Designing a nanobody against a Rokubacteria copper-binding protein

The target was a copper-binding protein from Candidatus Rokubacteria bacterium.

Target sequence: MISLARLSGQAPDGPVTMKTSPTDVGIAGFAFGPTKLTIAPGQYVTWTNADDSPHQITLAQSQERSAVLLKGQSHTQAFATAGVYEYTCGLHPNMKGSVEVK

Starting nanobody, numbered sequentially along the chain: QVQLQESGGGSVQAGGSLRLSCVASGSISGINYIDWYRQAPGKQRELVAGILVTGETYYGDFVKGRFTISRDNAKNTVYLQMDSLKPEDTAVYYCAAYLESGGGPGGYYWGHGTQVTVSS

The two are predicted to dock like this:
């Protein structure tokens, strides 16, 4: 049985062939896609929430966090310094991702 | 298990007010946030408002300052004060609680819903 709670909404219905930027991370199904992202110093990462559920980006080391992202909302952040930046959804700590800057 | 009981729905005329309540009981110590969702016939369910255990609140864009979510920790109750109601607000309103421990499918527990009807 599929719970209605599990299917609260759908990812943004853009063109099927629309590609995400190499610096884009989607939030859908309580997961980040891609889970691991590699960028150059100074590039931006944009997270976009496609779930009906709220999400929030929380960096593991600094504890910096985005605003709560409702469906269709985005958070954009630059990473100037090389390193590995692990993050979670602050509302769903089992949702994990990382940005490697090199 | 967590149980959620909504109350406070009913019929009002446009411009009126209602206060919905969501009482949580059972194994509630792990609740991370509580949301209100609504669903009108033939429409997709949409988030109305929510409140984190930390007290941070958030609202769907359509709310435009008309609704206020709040929490009474002593009563394990979350309220949704709805003012300046419009016919477009007619829907079944659902309370949902999220638990980190994954206590239910997808980590959510849902109430049965309470009907809000706003007539012009």
């Amino acid at each position: 049985m599929i719970s209605l709670a599990r299917l609260s909404g759908q990812a943004p219905d853009g063109p099927v062939t629309m590609k995400t930027s190499p610096t884009d991370v989607g939030i859908a199904g309580f997961a980040f896609g891609p889970t691991k992202l590699t960028i150059a110093p100074g590039q931006y990462v944009t997270w976009t929430n496609a779930d009906d559920s709220p999400h929030q980006i929380t960096l593991a080391q600094s504890q910096e966090r985005s605003a709560v992202l409702l469906k269709g909302q985005s958070h954009t952040q630059a990473f100037a310094t090389a390193g590995v930046y692990e993050y979670t959804c602050g509302l769903h700590p089992n949702m994990k991702g990382s940005v490697e800057v090199k | 298990q967590v149980q959620l009981q909504e109350s406070g729905g009913g019929s009002v005329q446009a411009g009126g007010s209602l206060r919905l309540s969501c009482v949580a009981s059972g194994s509630i110590s792990g609740i991370n946030y509580i949301d209100w969702y609504r669903q009108a016939p033939g429409k997709q369910r949409e988030l109305v408002a929510g409140i984190l255990v930390t007290g941070e609140t958030y609202y769907g864009d359509f709310v435009k300052g008309r609704f206020t979510i709040s929490r009474d920790n002593a009563k394990n109750t979350v309220y949704l004060q709805m003012d300046s109601l419009k016919p477009e607000d007619t829907a079944v309103y659902y309370c949902a609680a999220y638990l980190e421990s994954g206590g239910g499918p997808g980590g959510y527990y849902w109430g049965h819903g309470t009907q809000v009807t706003v007539s012009s």

All structures and binding outcomes here were computed rather than measured.

Trial 1 made three replacements in the nanobody: Y33->D in CDR1, Y58->T in CDR2 and P105->Y in CDR3. Y33 had rested against target P54, L91 and H92, hydrogen bonding to the histidine. Y58 had covered target P54, V68 and L70, while P105 had no steady partner. Predicted affinity fell sharply, and no reliable bound arrangement emerged. Exchanging two aromatic rings for small polar groups probably left those largely hydrophobic surfaces poorly covered.

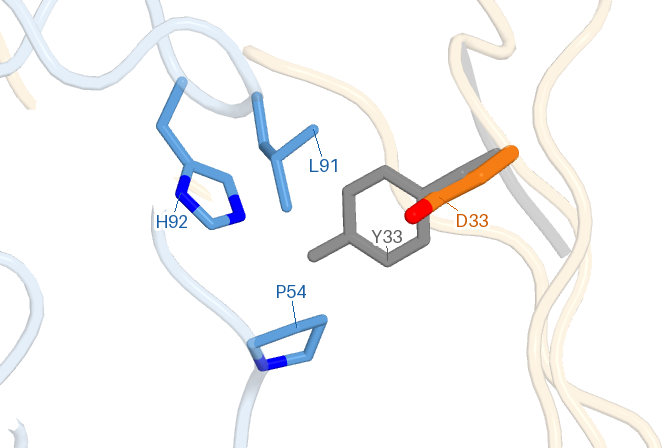
Y33->D, laid onto the earlier pose near target P54, L91 and H92, with the old side chain gray, the new one orange and target residues blue. The close-ups each come from a single predicted structure, whose polar contacts are dashed; the text follows the consensus of the predictions, so the two can differ.

Trial 2 returned to the starting design with N32->Y, Y98->N and Y108->H. N32 had hydrogen bonded to the backbone of target L91. In CDR3, Y98 had leaned on target H92, and Y108 had touched target F30 and hydrogen bonded to target S53. Predicted affinity fell. The new Y32 bonded to the backbone of target G90 and lay against L91 and P93, but neither N98 nor H108 held a steady contact. The CDR3 losses likely outweighed anything gained in CDR1.

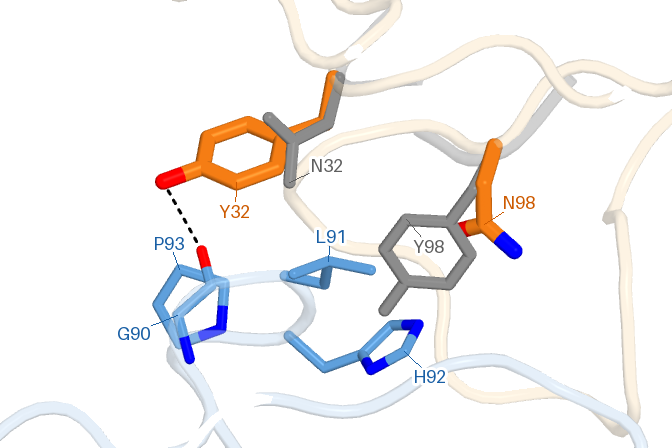
N32->Y and Y98->N beside target G90, L91, H92 and P93.

Trial 3 combined Y58->S, Y59->H and P105->A. Y58 had spanned target P54, V68 and L70, whereas Y59 only grazed L70 and P105 made no lasting contact. The fall in predicted affinity was large, and the binder could not be placed with confidence. Serine's inability to cover that nonpolar patch was a plausible cause, though it was not tested alone.

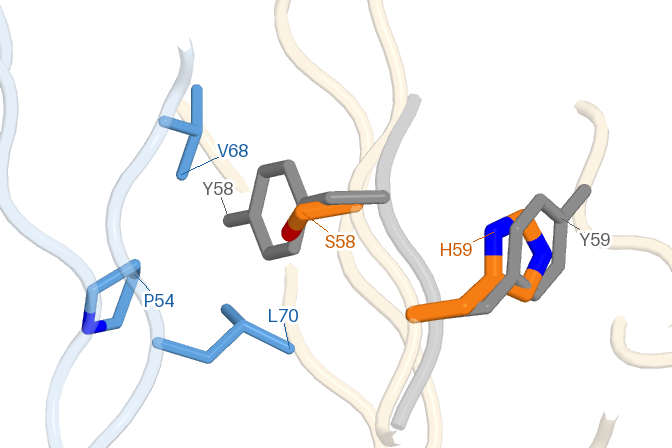
Y58->S and Y59->H, laid onto the earlier pose near target P54, V68 and L70.

Trial 4 tested Y59->D alone, at a CDR2 position that just brushed target L70. Predicted affinity stayed about level, and the starting design remained the current lead. Aspartate made the same marginal contact, suggesting that this position was peripheral enough to accept a charge.

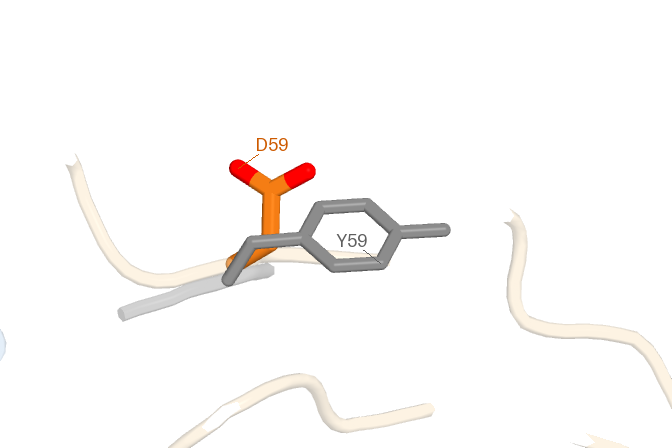
Y59->D, with no target residue close enough to be drawn.

Trial 5 brought together N32->S, D35->N and L52->I. N32 had bonded to the backbone of target L91, L52 had packed against that same leucine, and D35 had skimmed target P54. There was little change in predicted affinity, and the replacements were not kept. I52 preserved the packing, as a similar hydrophobic side chain might, while S32 lost the hydrogen bond. That bond therefore seemed dispensable, unless the other changes compensated.

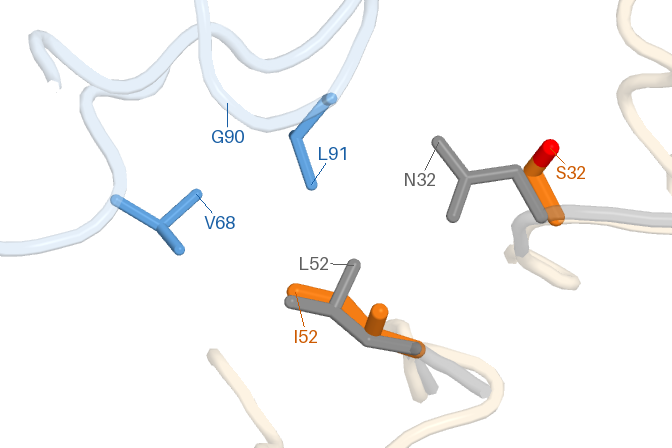
L52->I and N32->S near target V68, G90 and L91.

Trial 6 introduced Y33->V, Y98->H and P105->Y. Both tyrosines had contacted target H92, with Y33 also reaching P54 and L91; P105 had no regular partner. Predicted affinity fell. V33 retained only target L91, H98 packed against and hydrogen bonded to target H92, and Y105 reached target F30. Binder Y58 also picked up L91. These additions apparently did not make up for shrinking two central side chains at once.

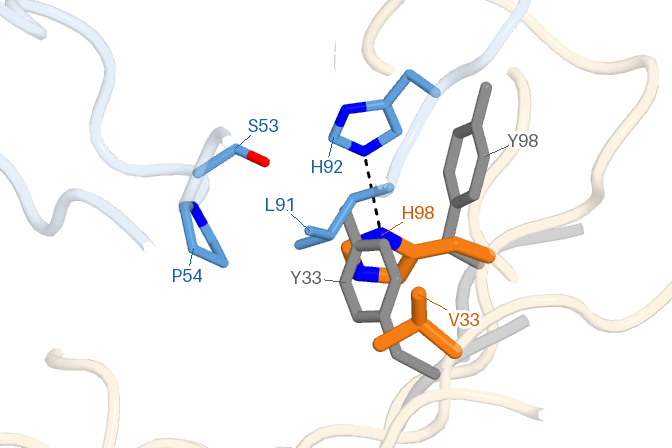
Y33->V and Y98->H with target S53, P54, L91 and H92.

Trial 7 made the single replacement Y98->Q, removing a ring that had rested on target H92. This alone made predicted affinity fall steeply, and no dependable complex was modelled. Glutamine can form hydrogen bonds but lacks a broad, rigid aromatic face, which was probably what suited tyrosine to packing against the histidine.

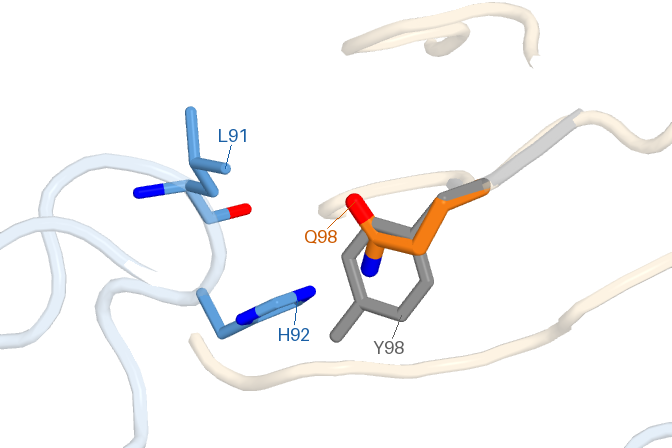
Y98->Q, laid onto the earlier pose beside target L91 and H92.

Trial 8 tried Y58->W, Y59->G and G106->A. Y58 had sat on target P54, V68 and L70, Y59 had barely reached L70, and G106 had no stable contact. Predicted affinity fell a long way, leaving the binding geometry uncertain. Tryptophan may have been too bulky for the patch, although adding one glycine and removing another could also have altered the backbone.

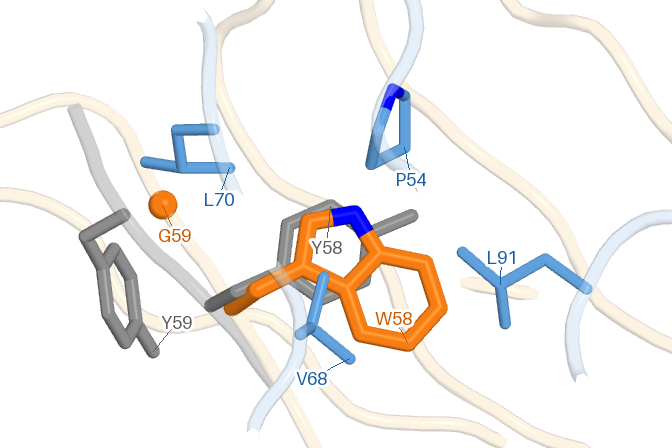
Y58->W and Y59->G near target P54, V68, L70 and L91.

Trial 9 combined Y33->M, E56->M and Y108->L. Y33 had engaged target P54, L91 and H92, and Y108 target F30 and S53. Binder E56 had only brushed target Q56, R65 and V68. A sharp fall in predicted affinity followed, with no trustworthy pose to inspect. The new side chains were hydrophobic, but could not reproduce the tyrosines' shapes or hydrogen bonds, which may have mattered.

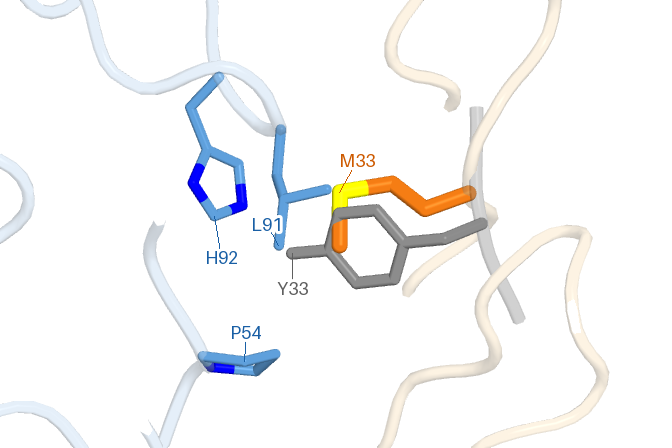
Y33->M beside target P54, L91 and H92.

Trial 10 exchanged three tyrosines through Y33->N, Y58->F and Y108->H. Between them they had covered target F30, S53, P54, V68, L70, L91 and H92. Predicted affinity fell heavily, and the new contacts could not be assigned. Phenylalanine lacked only the hydroxyl of Y58, but with all three CDRs altered, the result could not show whether that hydroxyl was needed.

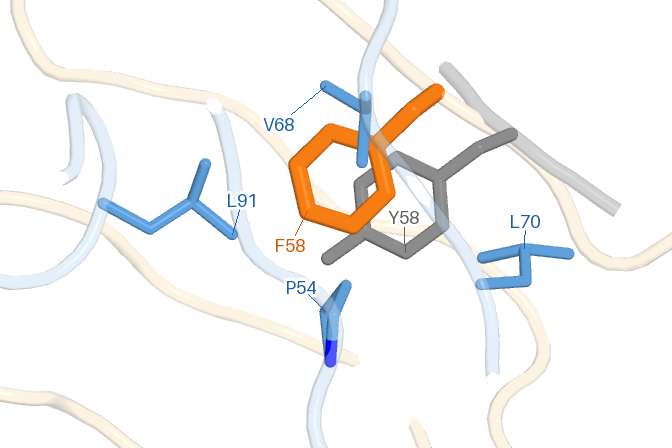
Y58->F with target P54, V68, L70 and L91.

Trial 11 consisted of Y33->F, E100->V and P105->E. Y33 had hydrogen bonded to target H92 while packing there and on P54 and L91. E100 had lain against target P93, and P105 had no persistent contact. Predicted affinity fell, so the starting design was still the current lead. Without a credible bound pose, contacts could not explain the loss.

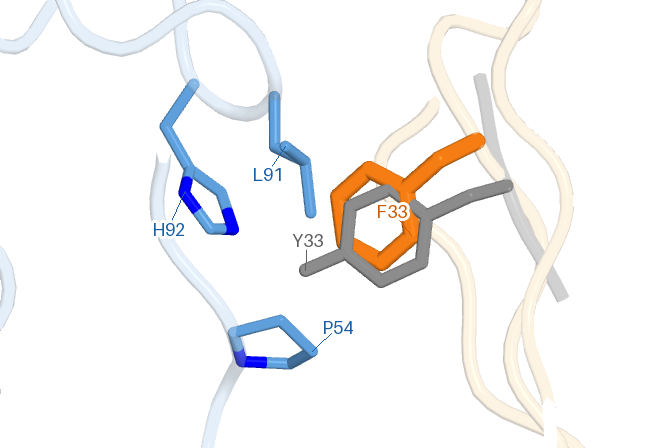
Y33->F near target P54, L91 and H92.

Trial 12 made just E100->L in CDR3, where glutamate had packed against target P93. Predicted affinity rose, and this variant became the current lead. Leucine rested on the same proline. Since a proline ring offers a nonpolar surface and no positive charge to pair with glutamate, leucine probably covered it without the cost of drawing a carboxylate away from water.

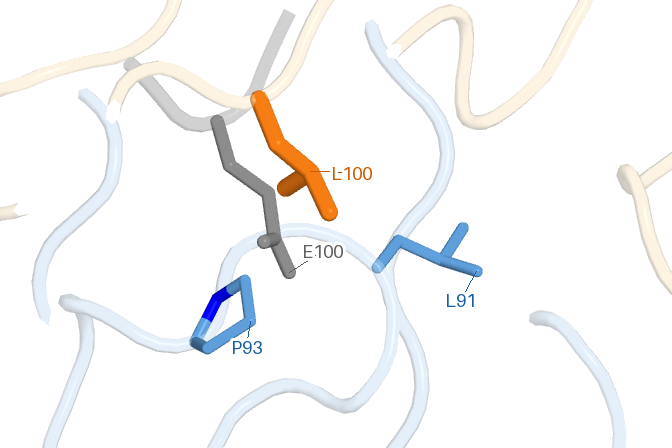
E100->L beside target L91 and P93.

Trial 13 added I28->T to the new lead, at a CDR1 position with no steady hold on the target. Predicted affinity was essentially unchanged, and the replacement was set aside. Threonine found no partner either, consistent with a position outside the interface.

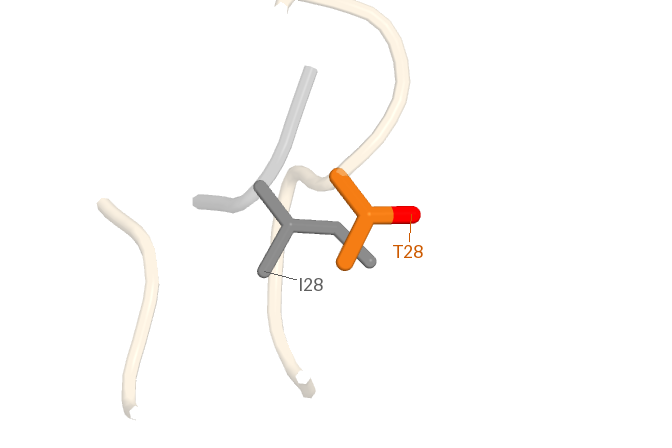
I28->T, with no target residue near enough to be drawn.

Trial 14 applied N32->I, G104->Y and Y108->V. In the current lead, N32 had bonded to the backbone of target L91, G104 had grazed target N94, and Y108 had both packed against and hydrogen bonded to target S53. Predicted affinity fell drastically, and no convincing pose remained. Isoleucine and valine could not supply those side-chain hydrogen bonds, and a tyrosine in place of glycine may have crowded or stiffened CDR3.

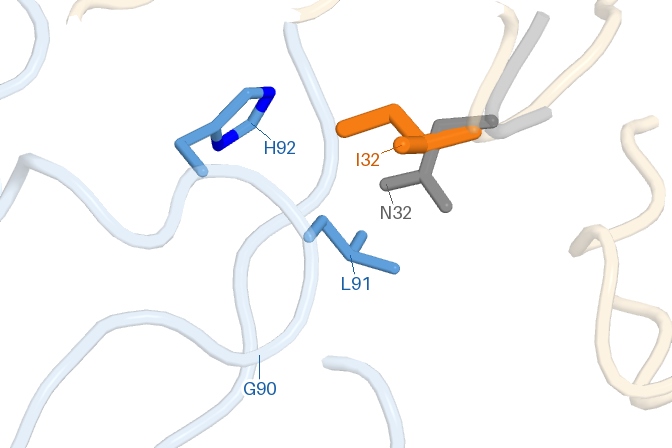
N32->I with target G90, L91 and H92.

Trial 15 grouped I28->T with L99->R and P105->S. Neither I28 nor L99 had contacted the target consistently, and P105 had only skimmed target N94. Predicted affinity rose, and all three joined L100 in the current lead. S105 hydrogen bonded to N94, T28 and R99 made no steady contact, and Y108 lost its packing on target S53. The new bond was a plausible source of the gain, as serine suits a polar amide partner, but an indirect effect of R99 could not be excluded.

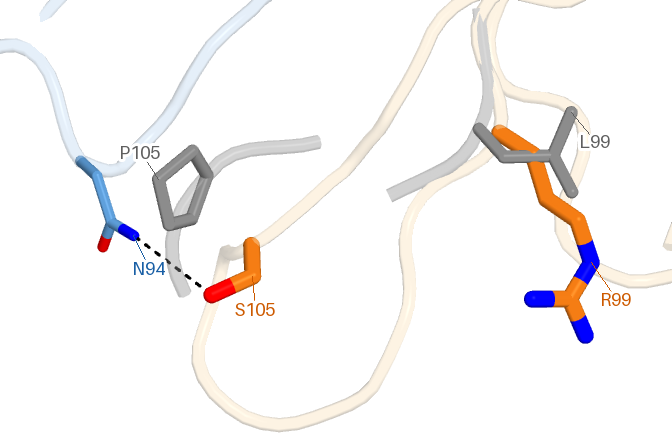
P105->S and L99->R near target N94, with the earlier binder overlaid on the variant's pose.

Trial 16 made Y33->A, V53->S and G107->S in that lead. Y33 had packed against target P54, L91 and H92 and hydrogen bonded to H92, while binder V53 and G107 had no regular partners. The result was a rise in predicted affinity, and all three were kept. A33 touched only L91, and neither new serine engaged the target steadily.

The surrounding contacts shifted, however. Binder N32 gained a bond to the backbone of target G90, Y98 reached target L91, and Y108 hydrogen bonded to target H92. Meanwhile, binder D35 lost its packing on target P54, Y37 its bond to the backbone of target D52, and S105 its bond to target N94. Alanine may have made room for neighbouring residues to settle around the target loop. Because the other replacements of Y33, even valine, had appeared only in poorer variants, any such benefit may have required a very small side chain or the accompanying serines.

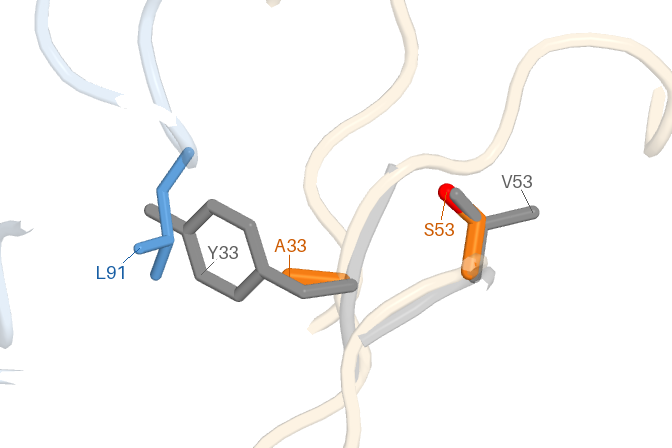
Y33->A and V53->S near target L91, with the earlier binder overlaid on the variant's pose.

The design from trial 16 was the best overall, with predicted affinity far above the start and a confidently modelled interface. It carried I28->T, Y33->A, V53->S, L99->R, E100->L, P105->S and G107->S.

Final sequence: QVQLQESGGGSVQAGGSLRLSCVASGSTSGINAIDWYRQAPGKQRELVAGILSTGETYYGDFVKGRFTISRDNAKNTVYLQMDSLKPEDTAVYYCAAYRLSGGGSGSYYWGHGTQVTVSS

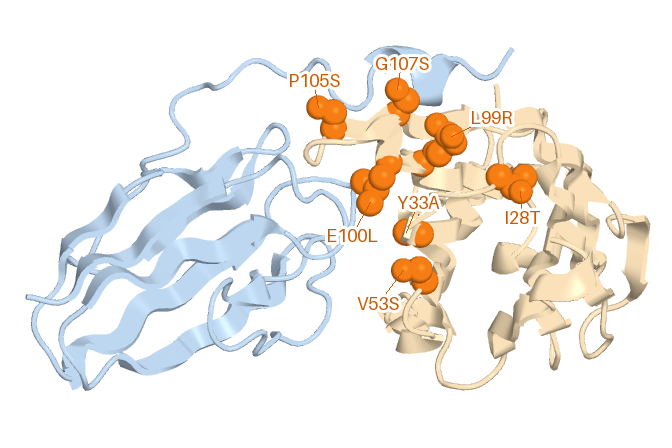
The whole final complex, with the target pale blue, the binder pale orange and side chains that differ from the start as orange spheres.

Taken together, the predictions favored a binder that covered two neighbouring surfaces. Framework L47 and CDR2 Y58 supplied hydrophobic packing on target P54, V68 and L70. Along the target's G90 to N94 loop, binder A33 and L52 met L91, Y98 covered L91 and H92, and L100 sat on P93. Binder Y108 packed against target F30 and H92 and hydrogen bonded to target S53 and H92. Further hydrogen bonds linked binder N32 to the target loop's backbone, binder E56 to target Q56, and the backbones of binder G104 and target N94.

The clearest predicted preferences, each isolated by a single replacement, were aromatic tyrosine over glutamine at binder position 98 and nonpolar leucine over glutamate at 100. The predictions also favored keeping tyrosine at 58 and 108, since every variant that changed either fared worse, though always alongside other replacements. Position 33 could be as small as alanine in a suitable setting, 52 accepted another aliphatic residue, and 28 and 59 tolerated polar ones. What they argued against was removing several interface tyrosines together, or assuming that a new hydrogen bond would repay the loss of their packing.